Engineer: The target is the diversity-generating retroelement protein Avd, from Planctomycetota.

Target sequence: MSESKNHQELIVITKTYDLILWSCNHTGKFPRNHRFVLGERLERNLYDLLELLIRSKYTKQRLELLEQANLLLEVLRFQMRLAKDLKCLKAESYGFAARALEEIGKLLGSWIKSSRPKV

Starting binder: GIIKELEEIFNSVKKEVDDEKDKIIIEVLKLLFKRTAKNAGEPDALENFIVLKKVTSYILEKSGLKNFDKIKKAAEKALKKLRKYIEKQQ

Co-folded model of the target and the binder:
Amino acid sequence: MSESKNHQELIVITKTYDLILWSCNHTGKFPRNHRFVLGERLERNLYDLLELLIRSKYTKQRLELLEQANLLLEVLRFQMRLAKDLKCLKAESYGFAARALEEIGKLLGSWIKSSRPKV
Amino acid sequence: GIIKELEEIFNSVKKEVDDEKDKIIIEVLKLLFKRTAKNAGEPDALENFIVLKKVTSYILEKSGLKNFDKIKKAAEKALKKLRKYIEKQQ
């Protein structure tokens, strides 16, 4: 594996970690009635995303893990939108989270593409 | 500086292990620790350190490391040095 491809894989891990940091600071401020369901689920899903990405670096069948990460990313997009709709996130905070998820999604998509067998 | 100290800690334990998964996890930890150190001057640096500690524990527990004790000791050493550095920057 080239250093350039390895660097790009580490970038998606770094960006996911940054979103964990950001989300922890925001979910702690959710209204009590949403903190323990929506807030906790957001945090768990971000941790699970990070785990899937790390495992993909050392797993031979990484395509399956990366596809799982991609599905989880879709759930996270929904949950961030829900957090905005429930007024747990202001519009500016939702905009940041949505852009961060989009950036992660682009990097993940490239990793998936490079992991597919060529015909 | 702190970046060099963190690199020395993680590079040293990486040389002590022969498992490829272990080496990849060490590189991931090194990356996250260096990122937190670079942001040590931020107002929320101590909160970020708390998250780093939690994420580190999560990674260590979930990765099925062959050299768990050695890698955990390195991470704990790095956490102590980074905590002191952040407190000095605040």
């Amino acid at each position: 594996m080239s250093e350039s491809k390895n660097h790009q894989e580490l970038i998606v891990i770094t960006k996911t970690y940054d979103l964990i940091l950001w989300s922890c600071n925001h979910t702690g401020k959710f209204p009590r009635n949403h903190r323990f369901v929506l807030g906790e689920r957001l945090e768990r899903n971000l941790y699970d995303l990070l785990e899937l990405l790390i495992r993909s670096k050392y797993t031979k069948q990484r395509l399956e893990l990366l596809e799982q990460a991609n599905l989880l990313l879709e759930v996270l997009r929904f949950q961030m939108r829900l957090a905005k709709d429930l007024k747990c996130l202001k519009a500016e905070s939702y905009g940041f989270a949505a852009r961060a998820l989009e950036e992660i999604g682009k990097l993940l998509g490239s990793w998936i593409k490079s992991s597919r067998p060529k015909v | 500086g702190i970046i060099k100290e963190l690199e020395e800690i993680f590079n040293s334990v990486k040389k002590e292990v022969d498992d490829e998964k272990d080496k990849i996890i060490i590189e991931v930890l090194k990356l996250l620790f260096k990122r937190t150190a670079k942001n040590a001057g931020e107002p929320d640096a101590l909160e970020n350190f708390i998250v780093l500690k939690k994420v580190t524990s999560y990674i260590l527990e979930k990765s099925g490391l062959k050299n768990f004790d050695k890698i955990k000791k390195a991470a704990e050493k790095a956490l102590k040095k980074l905590r002191k550095y952040i407190e000095k920057q605040q």

Analyst: Every structure and binding effect discussed here is a computational prediction, not a measurement.

Engineer: Would L32->N, in the binder's second helix, be considered an affinity-maturing mutation?

Analyst: No, predicted affinity erodes sharply. Leucine rests against the target's Y17. Asparagine still reaches that ring, and the binder's R35, T36 and L52 even gain contacts with it, but a polar amide is probably a poor substitute for hydrocarbon against an aromatic surface. The starting binder remains our reference.

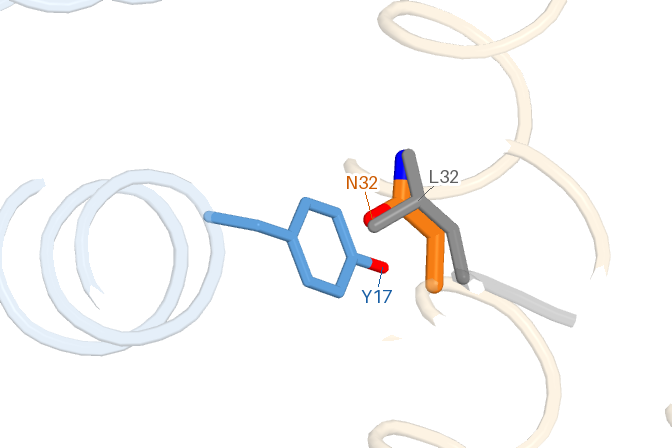
L32->N beside the target's Y17, with the old side chain gray, the new one orange and target residues blue. Only one of the repeated predictions is pictured each time, with dashes for its possible hydrogen bonds; the text follows the consensus of the predictions, so the two can differ.

Engineer: Is the interaction likely to be reinforced by K62->L, in the third helix?

Analyst: No, it is likely left as is. Lysine lies along the target's E51, whereas leucine only grazes it, and the binder's Y58 loses a hydrogen bond to the target's D48. Neither contact seems essential, and the reference stands.

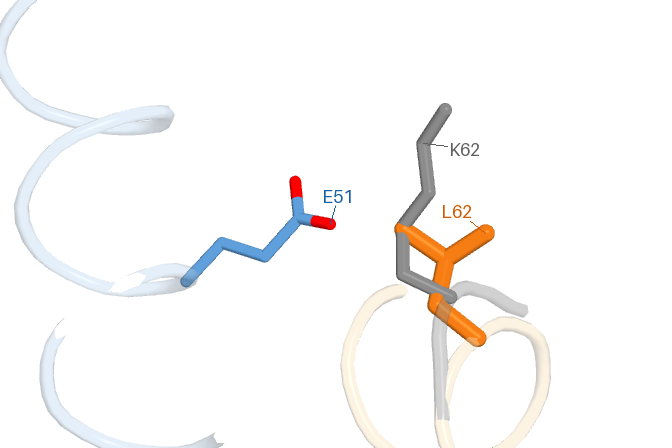
K62->L near the target's E51.

Engineer: Is the S63->F variant a weaker or stronger partner?

Analyst: Stronger, the predictions say. Serine, in the loop after the third helix, hardly reaches the target's Y58. Phenylalanine settles against the target's E51, I54, R55 and Y58, plausibly covering nonpolar surface that serine leaves open. Among other shifts, the backbone of the binder's K62 gains a hydrogen bond to the target's R55, and the binder's R35 and T36 engage the target's Y17. This becomes the reference.

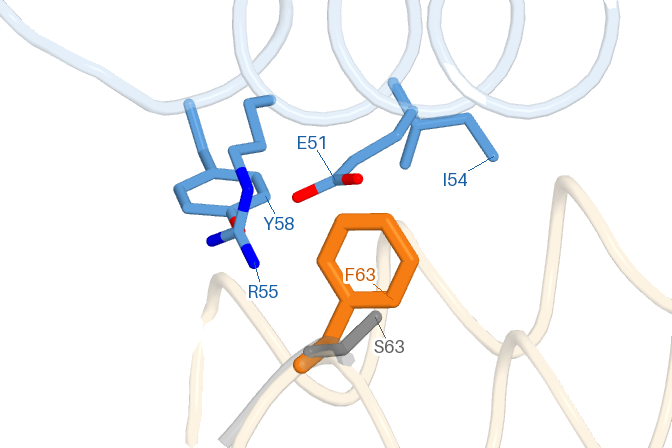
S63->F among the target's E51, I54, R55 and Y58.

Engineer: If we make L32->A + N48->R, do we lose affinity?

Analyst: Yes, computed affinity falls steeply. Alanine still meets the target's Y17, but has far less surface to offer. In the third helix, arginine only brushes the target's L21, where asparagine sat snugly. The binder's I59 also comes away from the target's I54. Packing seems to thin out, though either mutation could be responsible, and neither is kept.

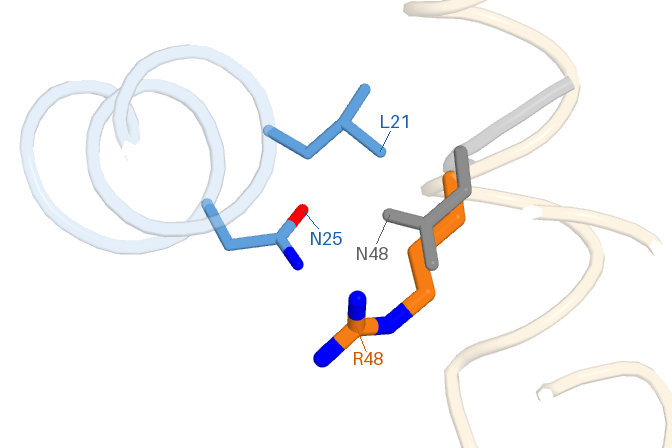
N48->R near the target's L21 and N25.

Engineer: Does I3->L cost us anything in binding?

Analyst: No cost; predicted binding holds. This position is in the binder's first helix, and neither side chain makes lasting contact with the target. With nothing gained, I3 stays.

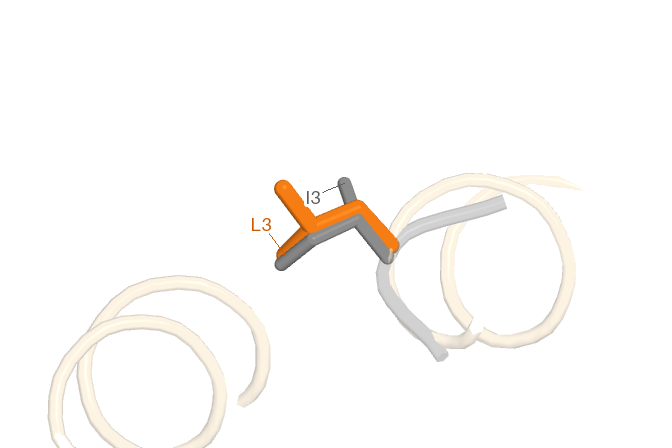
I3->L, with no target residue close enough to draw.

Engineer: Would K21->I, in the second helix, mature affinity?

Analyst: No, modelled affinity erodes. Both side chains lie against the target's Y58, but the binder's R35 and T36 lose their contacts with the target's Y17. Lysine's long, flexible chain may suit the Y58 ring better than a stiff, branched one. We keep K21.

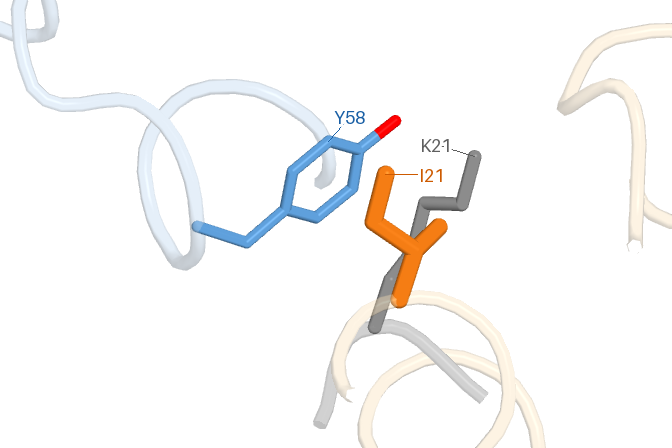
K21->I beside the target's Y58.

Engineer: Is K21->R + F63->K likely to reinforce the interaction?

Analyst: No, it is likely undermined, and badly. Arginine preserves the contact with the target's Y58, but lysine at 63 has no stable hold on the patch that phenylalanine covered. The backbone hydrogen bond from the binder's K62 to the target's R55 goes too. Vacating that patch is the likelier cause, though the mutations are not separated. The reference stands.

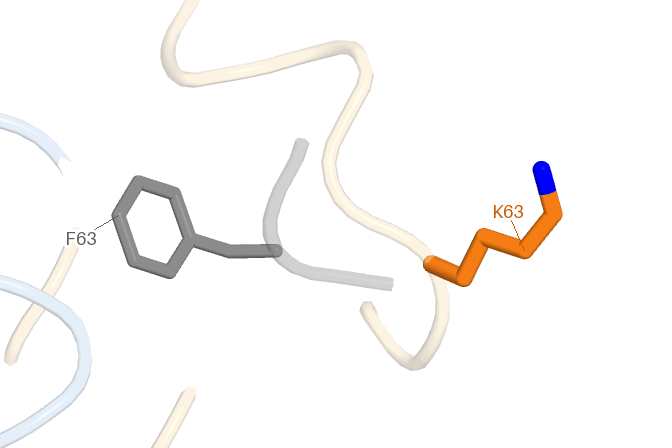
F63->K, with the old binder laid onto the new pose and no target residue close enough to draw.

Engineer: Does L31->I, in the second helix, make a weaker or stronger partner?

Analyst: Apparently neither, in the predictions. Isoleucine takes over leucine's contact with the target's L10, one hydrocarbon for another of equal size. The binder's R35 and T36 lose their Y17 contacts here too, so that loss alone need not hurt. L31 stays.

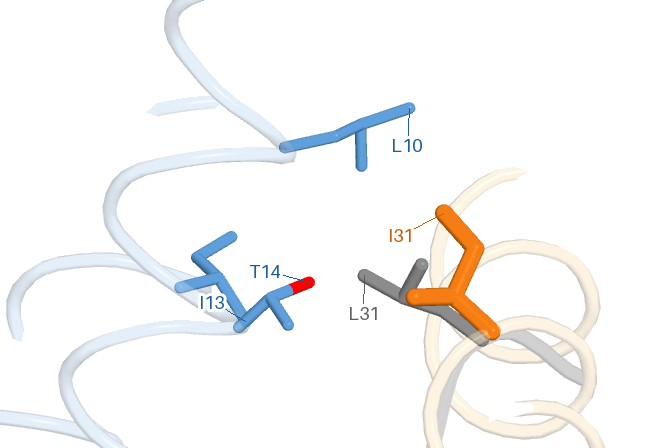
L31->I near the target's L10, I13 and T14.

Engineer: If we make I25->V + V51->T, do we lose affinity?

Analyst: No, we are predicted to gain it. At 25, in the second helix, both side chains merely skim the target's I54. At 51, in the third, valine touches the target's L21 and C24, while the similarly shaped but more polar threonine keeps only L21. These contacts do not explain the gain, and neither mutation can be credited alone. Both enter the reference.

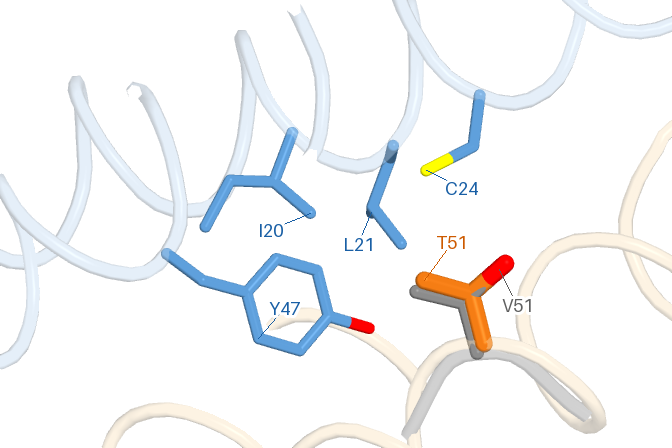
V51->T near the target's I20, L21, C24 and Y47.

Engineer: Does R35->Y + F63->N cost us any binding?

Analyst: Yes, much of the predicted binding is lost. At 35, in the second helix, tyrosine still contacts the target's T14 and Y17, but replaces arginine's salt bridge to D18 with a hydrogen bond. Asparagine at 63 hydrogen-bonds to the target's E51 and Y58, yet leaves I54 and R55. The new bonds may not repay the lost charge pair and nonpolar cover, though the blame cannot be divided. Neither mutation is kept.

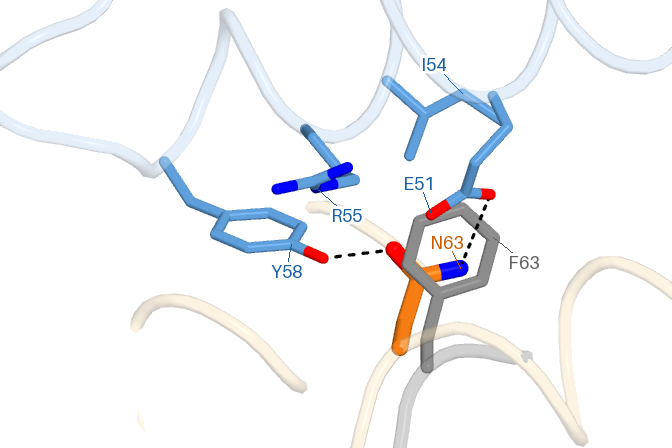
F63->N near the target's E51, I54, R55 and Y58.

Engineer: Would K38->Q + F63->L count as affinity-maturing?

Analyst: No, computed affinity stays flat. Position 38, in the second helix, has no persistent target contact either way. Leucine at 63 gives up the target's E51 and Y58 but holds I54 and R55, which suggests that a nonpolar side chain can serve there without being aromatic. The binder's K62 also loses a salt bridge to the target's E51. The reference is unchanged.

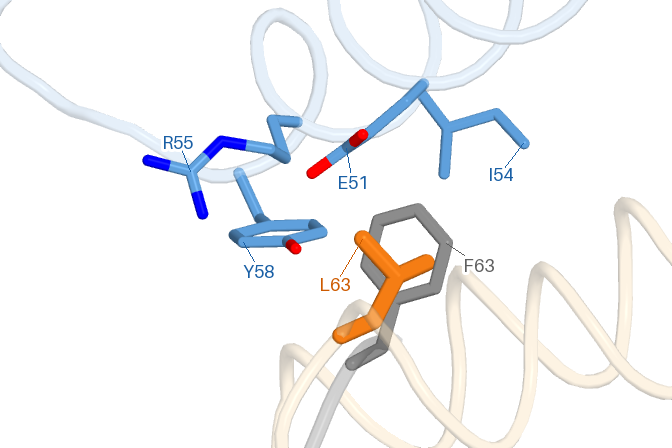
F63->L near the target's E51, I54, R55 and Y58.

Engineer: Is the interaction likely to be reinforced by I59->W, in the third helix?

Analyst: No, it is likely undermined severely. Tryptophan keeps isoleucine's contact with the target's I54 and adds L50. However, the binder's V55 parts from the target's Y17, and the binder's Y58 loses both packing and a hydrogen bond with the target's E51. The bulky ring probably wedges its neighbours off the surface, so I59 stays.

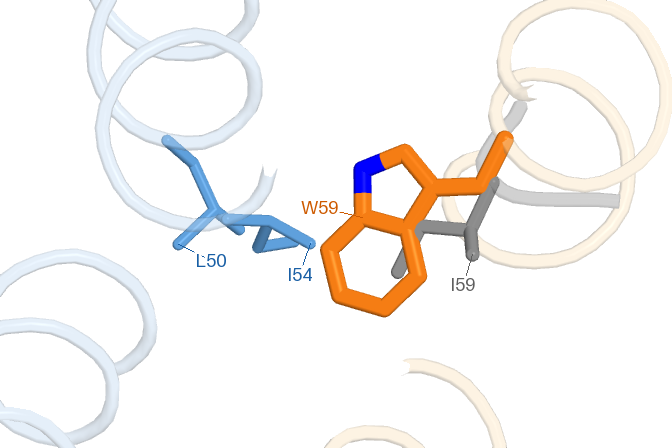
I59->W beside the target's L50 and I54.

Engineer: Is V25->K + E47->D a weaker or stronger partner?

Analyst: Much weaker, it appears, and the prediction settles on no reliable arrangement for the complex. In the reference, V25 just reaches the target's I54, and E47, in the third helix, just reaches N25. A charge near nonpolar I54 could be unwelcome, and aspartate favors helices less than glutamate, but without trustworthy new contacts these are guesses. Neither is kept.

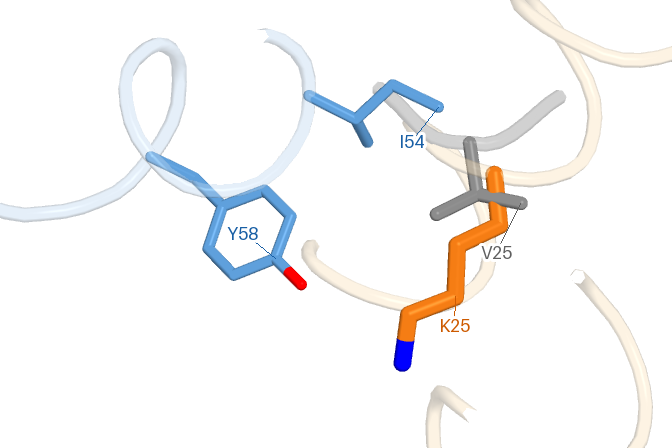
V25->K near the target's I54 and Y58.

Engineer: If we make L52->G, in the third helix, does affinity drop?

Analyst: No, modelled affinity is kept. Leucine leans on the target's Y17, while glycine has only glancing contact with Y17 and L21. The binder's T51 picks up the target's C24, which may compensate. This leucine seems dispensable, but removing it brings no benefit, so it stays.

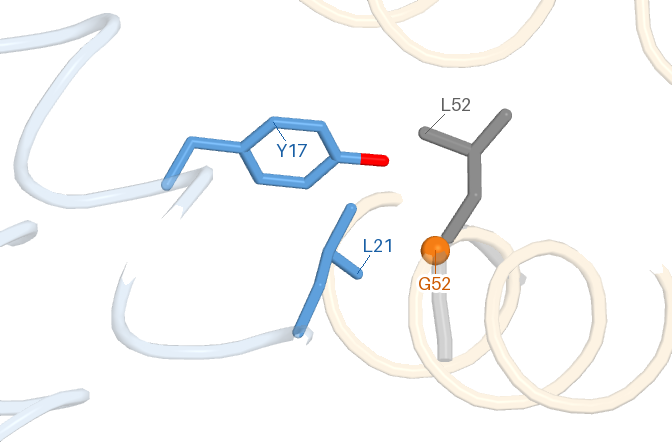
L52->G near the target's Y17 and L21.

Engineer: Does L32->V cost us anything?

Analyst: No, binding is expected to hold. Valine still sits against the target's Y17, and the binder's Y58 gains a hydrogen bond to the backbone of the target's Y47. Unlike asparagine, valine keeps this contact nonpolar, which may matter more than leucine's full length. The reference retains L32.

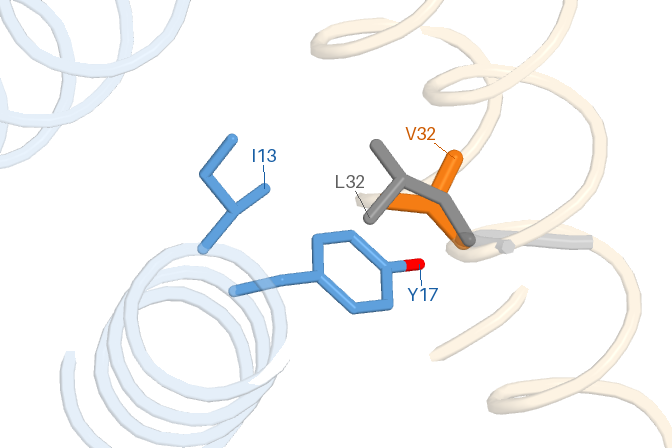
L32->V near the target's I13 and Y17.

Engineer: Would F63->Y be an affinity-maturing mutation?

Analyst: No, predicted affinity erodes greatly. Tyrosine touches the same target residues, E51, I54, R55 and Y58, and adds a hydrogen bond to the E51 backbone, so the contacts alone do not explain the drop. Perhaps the hydroxyl crowds the site, or shedding its water costs more than the bond returns. F63 stays.

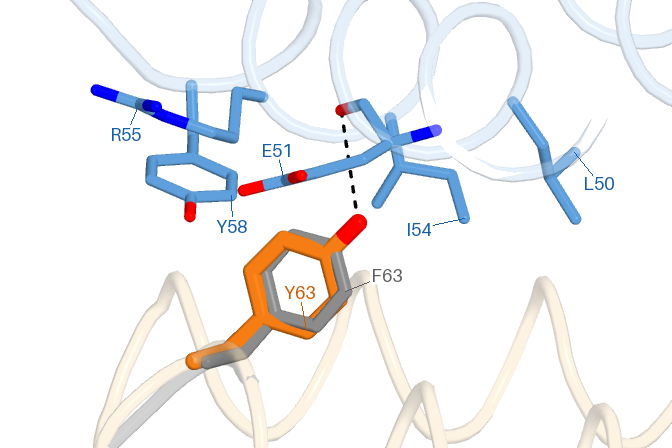
F63->Y among the target's L50, E51, I54, R55 and Y58.

Engineer: Is L32->I likely to reinforce the interaction?

Analyst: No, it is likely left as is. Isoleucine meets the target's Y17 as leucine does, with no contacts changing elsewhere. That fits a position wanting a medium-sized hydrocarbon, however it branches. The reference stands.

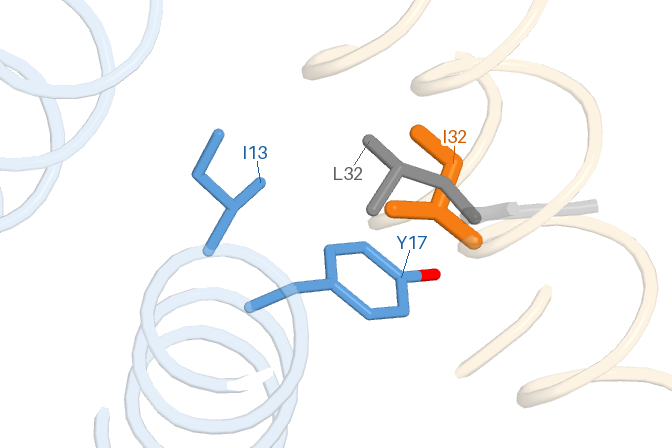
L32->I near the target's I13 and Y17.

Engineer: Is V28->L + L32->I a weaker or stronger partner?

Analyst: Weaker, by the predictions. Isoleucine at 32 still meets the target's Y17 and was neutral alone, which points to position 28, also in the second helix. Valine there fits against the target's I13 and I54. Leucine reaches L10 as well, while the binder's R35 slips off the target's Y17. The larger side chain may overfill the space, so neither mutation is kept.

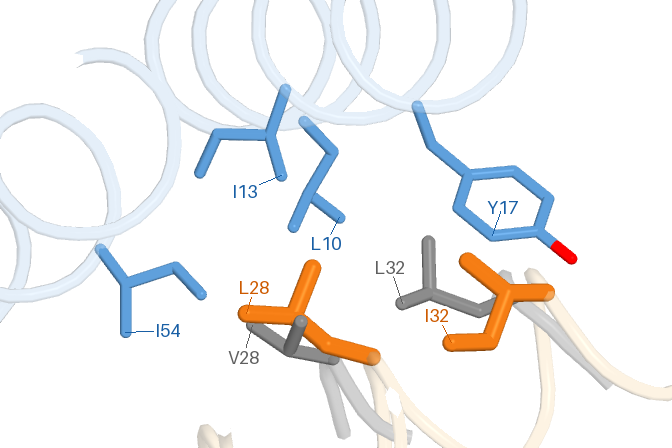
V28->L + L32->I near the target's L10, I13, Y17 and I54.

Engineer: If we make N48->P, do we lose affinity?

Analyst: Yes, computed affinity falls. In this reference, asparagine touches the target's L21 and hydrogen-bonds to N25. Proline keeps the L21 contact but cannot form that bond, and it may also strain the third helix. N48 stays.

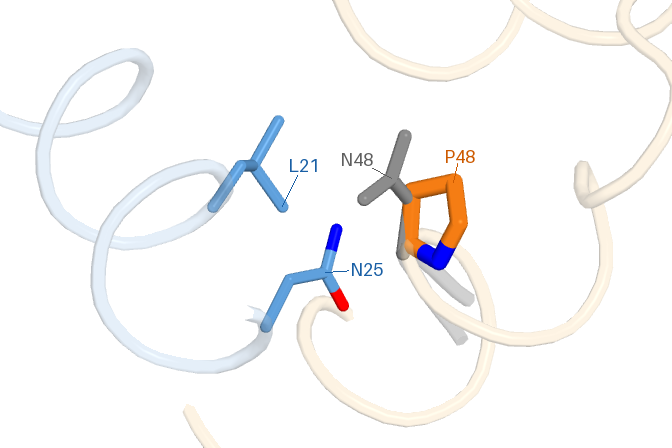
N48->P beside the target's L21 and N25.

Engineer: Which design comes out best overall?

Analyst: The one carrying I25->V + V51->T + S63->F. It is predicted to bind far better than the starting binder, with a confidently modelled interface.

Final binder: GIIKELEEIFNSVKKEVDDEKDKIVIEVLKLLFKRTAKNAGEPDALENFITLKKVTSYILEKFGLKNFDKIKKAAEKALKKLRKYIEKQQ

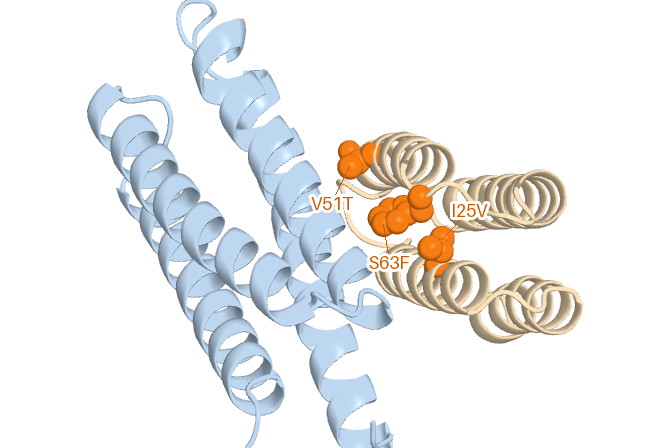
The final complex, with the target pale blue, the binder pale orange and side chains that differ from the start as orange spheres.

Engineer: So what does this target want from a binder?

Analyst: The predictions favor well-fitted nonpolar side chains along the binder's second and third helices and the following loop. Position 63 does well with phenylalanine against the target's E51, I54, R55 and Y58, and seems to tolerate leucine. Position 32 wants leucine, isoleucine or valine against the target's Y17, and 31 takes leucine or isoleucine against L10. Near the target's I54, the compact V28 and I59 fare better than the larger replacements tried.

Around that core, the favored design has K21 on the target's Y58, R35 paired with the target's D18, and N48 bonded to the target's N25. The binder's V55 and Y58 lie against the target's Y47, though neither was mutated. V25 and T51 are supported only as a pair, while positions 3, 38, 52 and 62 accept the substitutions tried.

The predictions argue against polar groups at 32 and 63, even tyrosine's hydroxyl at 63, as well as extra bulk at 28 and 59, isoleucine at 21 and proline at 48. An added contact or hydrogen bond does not by itself improve predicted binding; fit appears to matter more.